User: My target is an Sm domain-containing protein from Entamoeba: MDKQLPTQILLEWINTKVWIILKSQREFVGIMKGIDEYTNIILQDCIEYEIKDNKENYQTQHKLILVSGNGIDMISKGEKTDL

My starting binder is a nanobody: EVQLVESGGGLVQAGDSLRLSCTASGRGISIEIAAWFRQAPGKEREFVSVIDVEDGITDYADSVRGRFSISADSAKNTVYLQMNSLKPEDTAVYYCAVVLTGPEAELRGLPGLMHWGQGTQVTVSS

This is the structural model for those sequences.
């Protein structure tokens, strides 16, 4: 499916919080600071969420992280879990 | 036109030091955020270090903490990675990635666009 957002649209979200879900089920919530044409994304002040073996929600903080566009399933503007 | 130039790589012995640099050229262009990444043969590109140039906040991968130091010279629009106590496992192509800011960047629609360097080879022999 050709539903990856065009880079031009994502550029409007620079400096706003975004929620990224990977195909691997890992999730990232952070401030989008950079994007390239392959949808590689730099997040600042990012929290990574992953559910691990004992069902605990595992959280990792990243001052800066690159999220590869190839692994992205969904990008949403705003916080994780608005309801 | 914006150009991103990396330099400082080379072949060294274990225990040696190297300093990598990454310079963004262009009038009215400044580095907002810079990061270093590295990729060893057959491995995925991994984070090494990051700096927010404005507030000086830095972070490092655990594998390099205490040995590598990232810094910036805003007057030269350059970010450095000082690599001390190099080990053979530090062998990789090192990439600079930057997010740009400044009046000319704004006019050209560059803010938010990530620019990657072409990479510089660092080889540490035992």

How does it sit on the target?

Model: It lies across several strands and reaches a helix. The structures and outcomes here are all model predictions, and experiments could show otherwise. Numbering is sequential along each chain, with no antibody scheme.

In CDR1, Glu32 forms a salt bridge with target Lys33, and Ile33 rests against the same lysine. In CDR2, Val50 meets target Leu64 and Ile57 meets target Lys63, while framework Phe37 covers target Leu66. In CDR3, Gly112 and Met114 form backbone hydrogen bonds with target Ile35. Met114 also lies over target Gly34, Asp36, Ile42 and Leu66, and Leu113 leans on the target's helix at Leu11.

User: Would ordering V50L give me a better binder?

Model: Yes, a better one is predicted, and it becomes the parent for later changes. Valine reaches only target Leu64, whereas leucine also meets Ile42 and Ile65, probably filling this hydrophobic patch more fully. Binder Glu44 also gains a hydrogen bond to target Asn70.

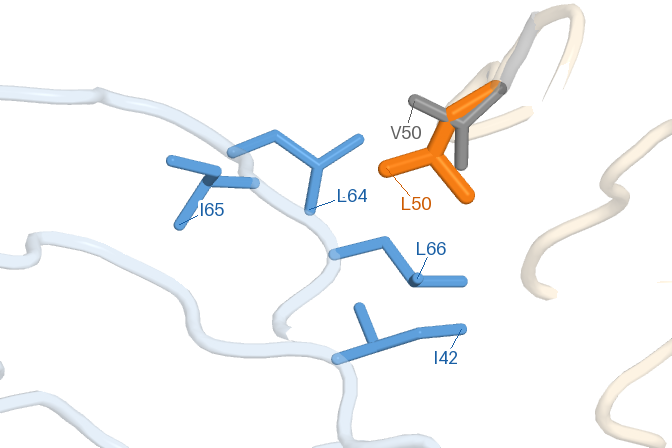
V50L near target Ile42, Leu64, Ile65 and Leu66, with the old binder laid onto the new pose, the old side chain gray, the new one orange and target residues blue. Only one of the repeated predictions is pictured each time, with dashes for its possible hydrogen bonds; the text goes by what most predictions agree on, which may be fewer bonds.

User: Any binding penalty from I33E with G112W?

Model: Yes, a large predicted penalty. In the parent, Ile33 sits against target Lys33 and Ile42, and Gly112 bonds to the target backbone. This candidate has no reliable placement, so its contacts are unknown. Charge beside a hydrophobic residue or bulk near that backbone could be responsible.

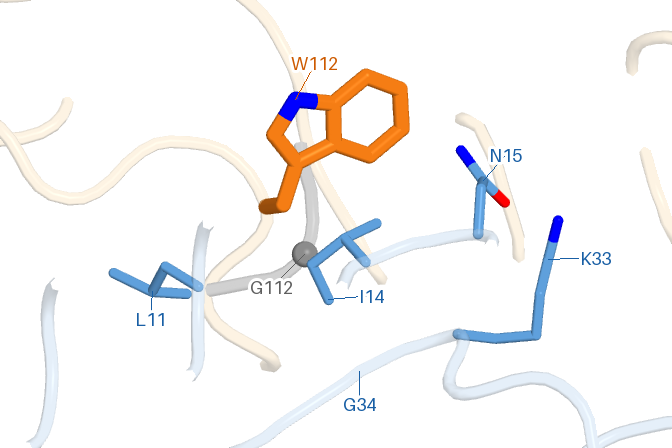
G112W with target Leu11, Ile14, Lys33 and Gly34.

User: Does the candidate with E32S and D59E bind more tightly than the parent?

Model: No, predicted binding is weaker. Ser32 gives up the salt bridge to target Lys33 and finds no lasting replacement. Asp59 skims target Leu64 and Ile65, and Glu59 just as lightly skims Lys63 and Leu64. The lost charge pair is a plausible cause, though neither change is isolated.

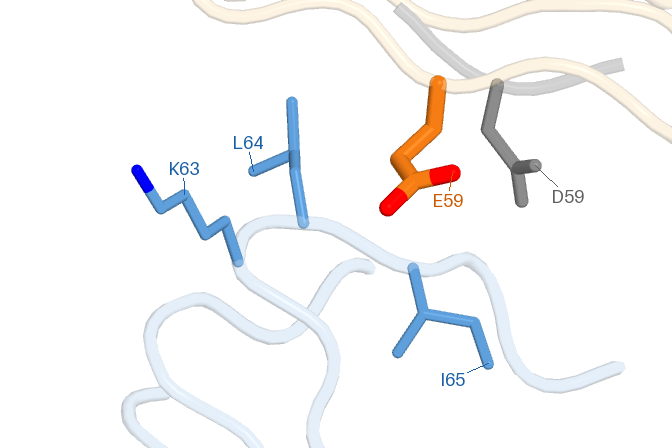
D59E beside target Lys63, Leu64 and Ile65.

User: Can D59W with V99Y be regarded as beneficial for engaging the target?

Model: No, the pair is predicted to be very detrimental. Both original residues are at the margin of contact, Val99 near target Lys33, Gly34 and Ile42. With the aromatics, no dependable arrangement emerges. A light contact may not mean there is room for a ring.

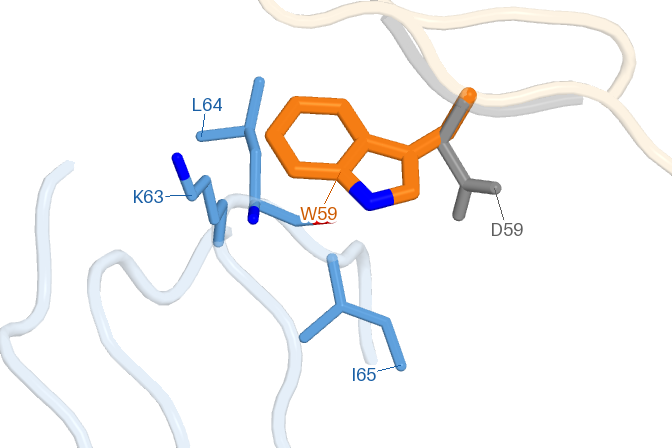
D59W, laid onto the parent's pose, near target Lys63, Leu64 and Ile65.

User: Would L113S with M114V give me a better binder?

Model: No, a much worse one is expected. Ser113 only grazes target Leu11, where leucine sat firmly. Val114 stays near target Ile35 but loses methionine's backbone bond and its reach to Ile42. Binder Phe47 also leaves target Leu66. A new hydrogen bond from binder Asp52 to target Gln44 apparently cannot compensate.

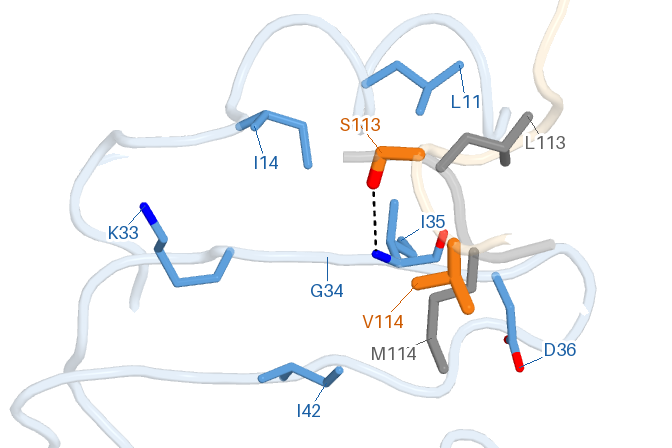
L113S and M114V with target Leu11, Ile35, Asp36 and Ile42.

User: Is there a binding penalty from I33L with G112V?

Model: Yes, a heavy one is predicted. Leu33 keeps isoleucine's contacts with target Lys33 and Ile42. Val112, however, loses the backbone bond to target Ile35 and only brushes that residue and Leu11. This points toward position 112, without clearing the other change.

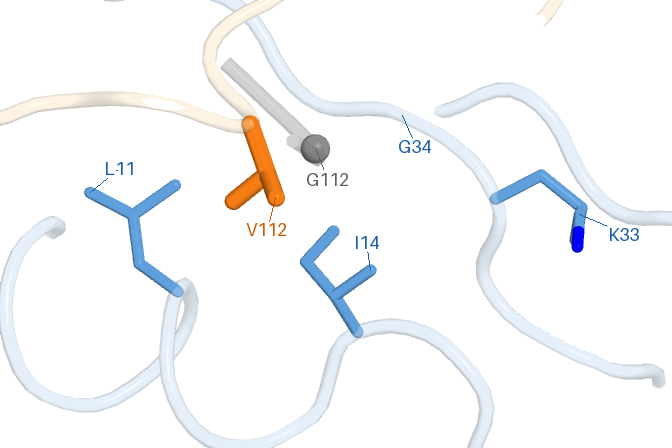
G112V near target Leu11, Ile14, Lys33 and Gly34.

User: Do I33A and L113V together tighten binding?

Model: No, modelled binding is far weaker. Val113 still meets target Leu11, as leucine does. Ala33 loses target Lys33 and hardly reaches Ile42, so the smaller side chain may leave that surface uncovered.

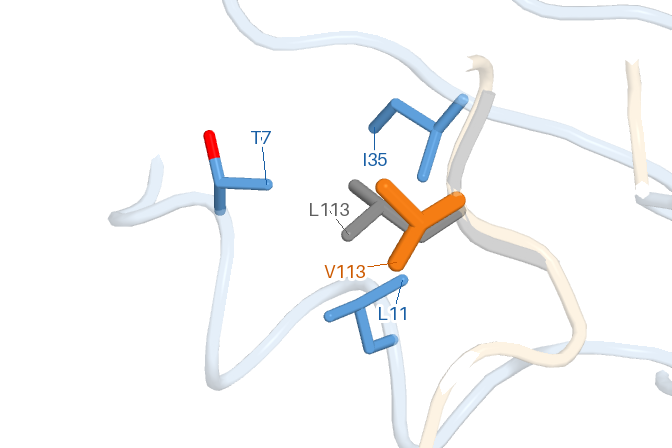
L113V beside target Thr7, Leu11 and Ile35.

User: Is D52G with L113K beneficial?

Model: Yes, it is predicted to be, and this candidate becomes the parent. Asp52 lightly touches target Gln44 and Leu64, and glycine keeps only the faint Leu64 contact. Lys113 is looser against target Leu11 than leucine, while binder Ile33 gains target Leu64. Removing a carboxylate beside that hydrophobic residue may help, but the credit belongs to the pair.

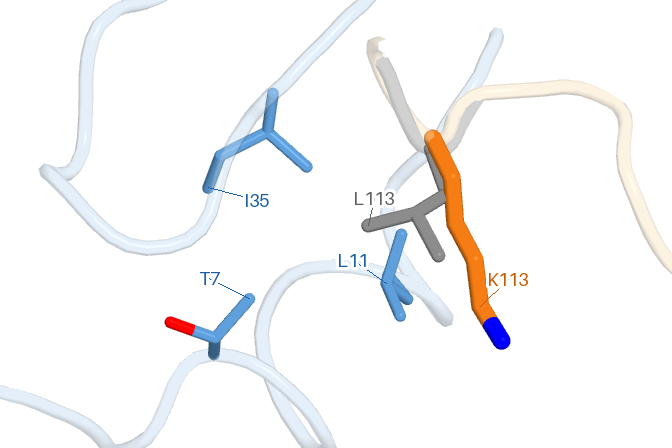
L113K beside target Thr7, Leu11 and Ile35.

User: Would ordering I33L with V99L improve on that parent?

Model: No, the prediction is a much worse binder. Leu99 presses against target Lys33 and Gly34, which valine only skims. Leu33 keeps target Ile42 and Leu64 but loses the lysine, and binder Glu32 loses its salt bridge. The larger residue at 99 may disturb the fit around target Lys33.

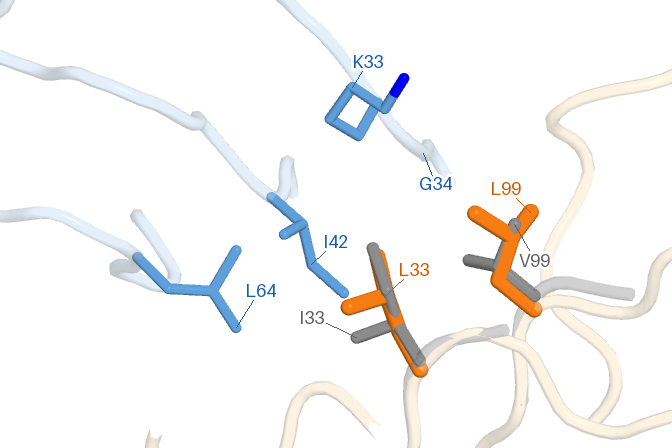
I33L and V99L with target Lys33, Gly34, Ile42 and Leu64.

User: Any penalty from L50R?

Model: Yes, a severe predicted penalty, and the candidate finds no convincing position on the target. Leu50 nestles among target Ile42, Leu64 and Ile65, where a long, charged arginine would probably be costly to bury.

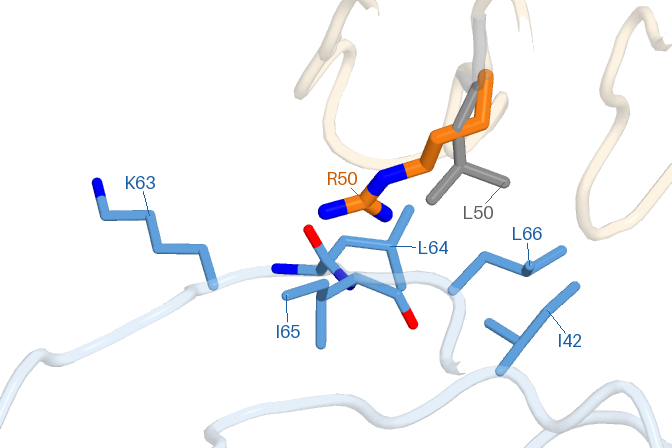
L50R, laid onto the parent's pose, near target Ile42, Leu64 and Ile65.

User: Does the L50W candidate bind more tightly?

Model: No, computed binding is far weaker. Tryptophan keeps against target Leu64 and hydrogen bonds to its backbone, but gives up Ile42 and Ile65. The broad ring seems unable to settle where leucine does.

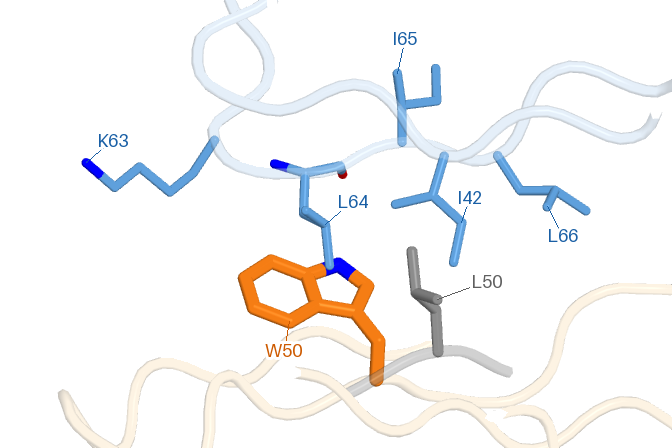
L50W with target Ile42, Leu64 and Ile65.

User: Can I57L with V99I be considered beneficial?

Model: No, it is predicted to be detrimental. Leu57 adds target Leu64 to the existing Lys63 contact, and Ile99 firms up against target Gly34 and Ile42. But binder Ile33 loses target Leu64, and Met114 loses target Gly34. The new side chains may simply displace their neighbours.

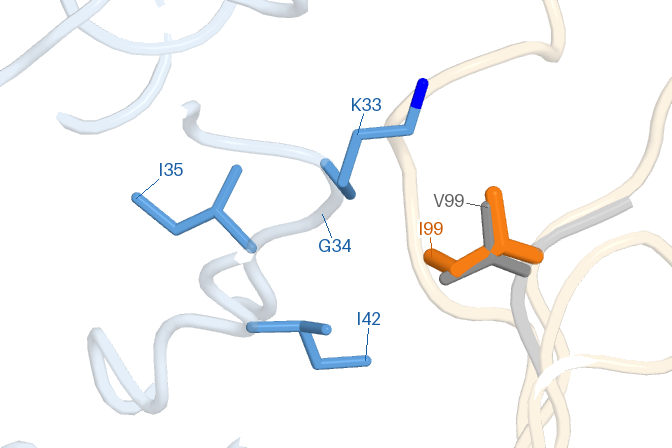
V99I near target Lys33, Gly34, Ile35 and Ile42.

User: Would L50Y with V99G give me a better binder?

Model: No, a far worse one is expected, with no trustworthy pose to inspect. Tyrosine puts a ring in leucine's hydrophobic site, and glycine removes valine's light contact near target Gly34. The tryptophan result makes position 50 a suspect, but either change could contribute.

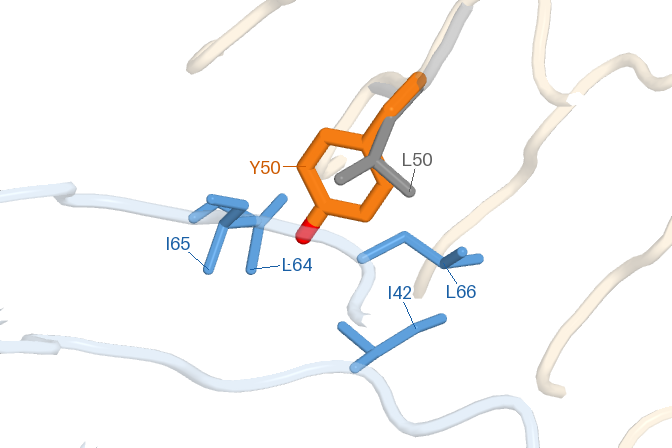
L50Y, laid onto the parent's pose, near target Ile42, Leu64 and Leu66.

User: Any binding penalty from I33V with G52A?

Model: Yes, a penalty is predicted. Ala52 sits closer against target Leu64 than glycine does, but Val33 retains only target Ile42, losing Lys33 and Leu64. As with alanine there, a shorter residue at 33 seems to cover too little.

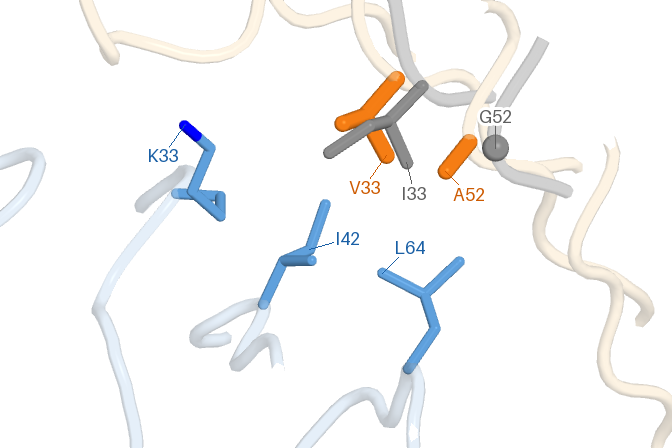
I33V and G52A with target Lys33, Ile42 and Leu64.

User: Does K113F with M114I bind more tightly than the parent?

Model: No, predicted binding is weaker. Phe113 makes firmer contact with target Leu11 than lysine does. Ile114 keeps the backbone bond to target Ile35 but loses Asp36. Elsewhere, binder Ile33, Glu44 and Leu50 lose target Leu64, Asn70 and Ile65 respectively, suggesting that the wider fit shifts.

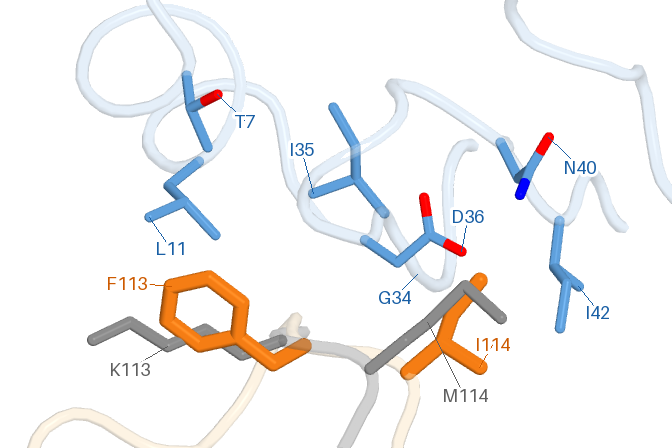
K113F and M114I with target Leu11, Ile35, Asp36 and Ile42.

User: Is L50I beneficial for engaging the target?

Model: No, it is modelled as detrimental. Isoleucine keeps target Ile42 and Leu64 but misses Ile65. It is the same size as leucine and branches nearer the backbone, so shape appears to matter here.

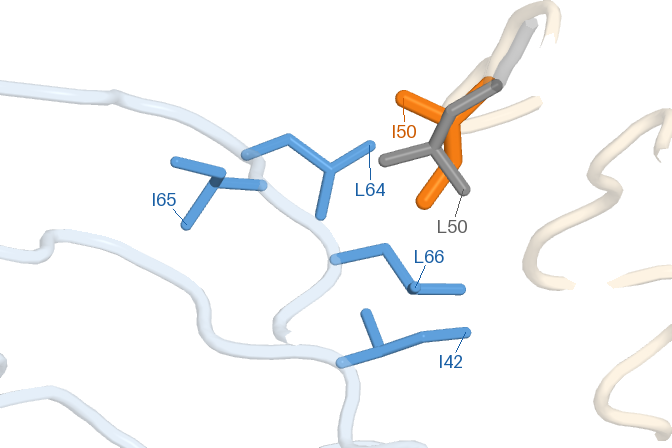
L50I among target Ile42, Leu64, Ile65 and Leu66.

User: Would ordering L50V give me a better binder than I have now?

Model: No, a worse one is predicted. Returning to valine drops target Ile42 and Ile65 and leaves only Leu64, which supports the idea that leucine's reach is useful.

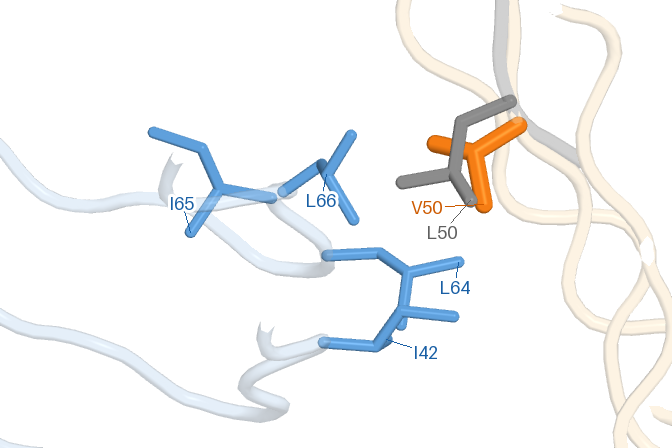
L50V among target Ile42, Leu64, Ile65 and Leu66.

User: Any penalty from G112Y?

Model: Yes, a large predicted penalty. Tyrosine keeps the backbone bond to target Ile35 and adds contact with Ile14, so the contacts do not explain it. Tryptophan and valine also appear in poor candidates, and this loop may need glycine's small size or backbone freedom.

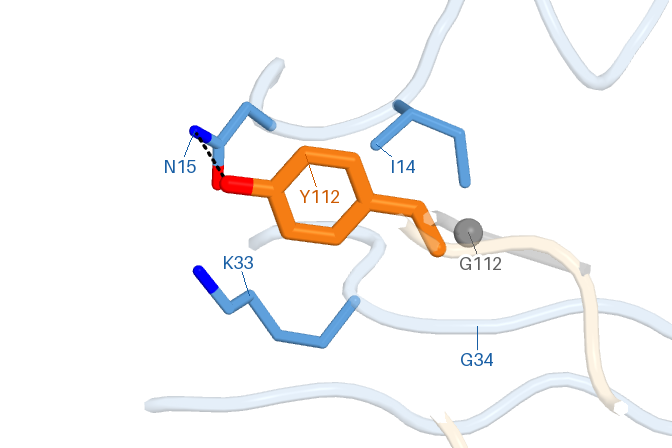
G112Y near target Ile14, Asn15, Lys33 and Gly34.

User: Does the candidate with I33F and I57A bind more tightly?

Model: Yes, it is predicted to, and both changes are kept. Phe33 meets the same target residues as isoleucine, Lys33, Ile42 and Leu64, perhaps covering them more fully. Position 57 shifts from target Lys63 to Leu64. The gain comes despite binder Glu32 losing its salt bridge, and cannot be assigned to either change alone.

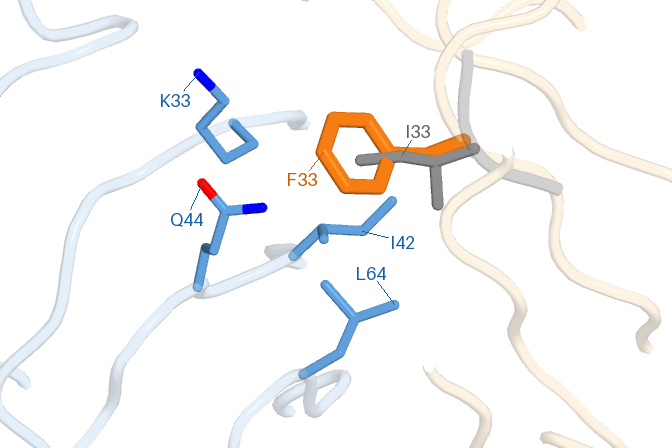
I33F with target Lys33, Ile42, Gln44 and Leu64.

User: Which design comes out best overall?

Model: The one carrying I33F, V50L, D52G, I57A and L113K. It is predicted to bind far better than the start, with a confidently modelled interface: EVQLVESGGGLVQAGDSLRLSCTASGRGISIEFAAWFRQAPGKEREFVSLIGVEDGATDYADSVRGRFSISADSAKNTVYLQMNSLKPEDTAVYYCAVVLTGPEAELRGLPGKMHWGQGTQVTVSS

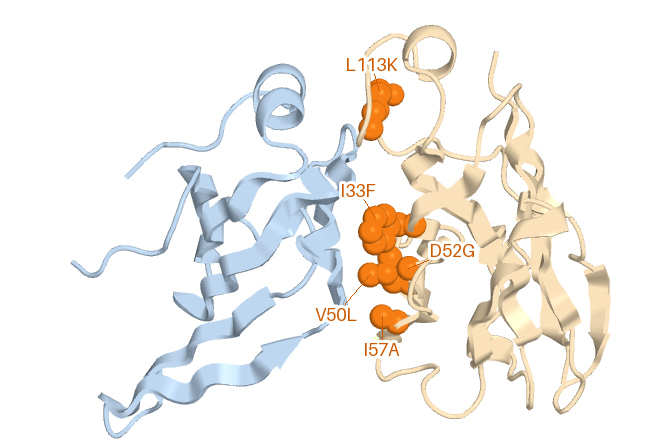
The final complex, with the target pale blue, the binder pale orange and side chains that differ from the start as orange spheres.

User: What does this target want from a binder?

Model: The predictions favor well-fitted hydrophobic cover over target Ile42, Leu64, Ile65 and Leu66. Binder position 50 is the clearest case, where leucine beats valine, isoleucine, tryptophan and arginine. Phenylalanine at 33, with small residues at 52 and 57, also suits this patch, though the evidence comes from paired changes.

In CDR3, they favor Gly112 and Met114 bonding to the backbone of target Ile35, with methionine reaching Asp36 and Ile42. Position 113 accepts lysine beside target Leu11. The framework contributes too: Phe37 and Phe47 cover target Leu66, Glu44 hydrogen bonds to target Asn70, and Trp116 bonds to target Asp36 and rests against Tyr38.

The predictions argue against charge or rings at binder position 50 and against replacing Gly112. More tentatively, they disfavor shrinking position 33 or changing Val99 or Met114. The salt bridge to target Lys33 appears dispensable in the final design, and an added contact is a poor bargain when it disturbs the hydrophobic fit or the backbone pairing.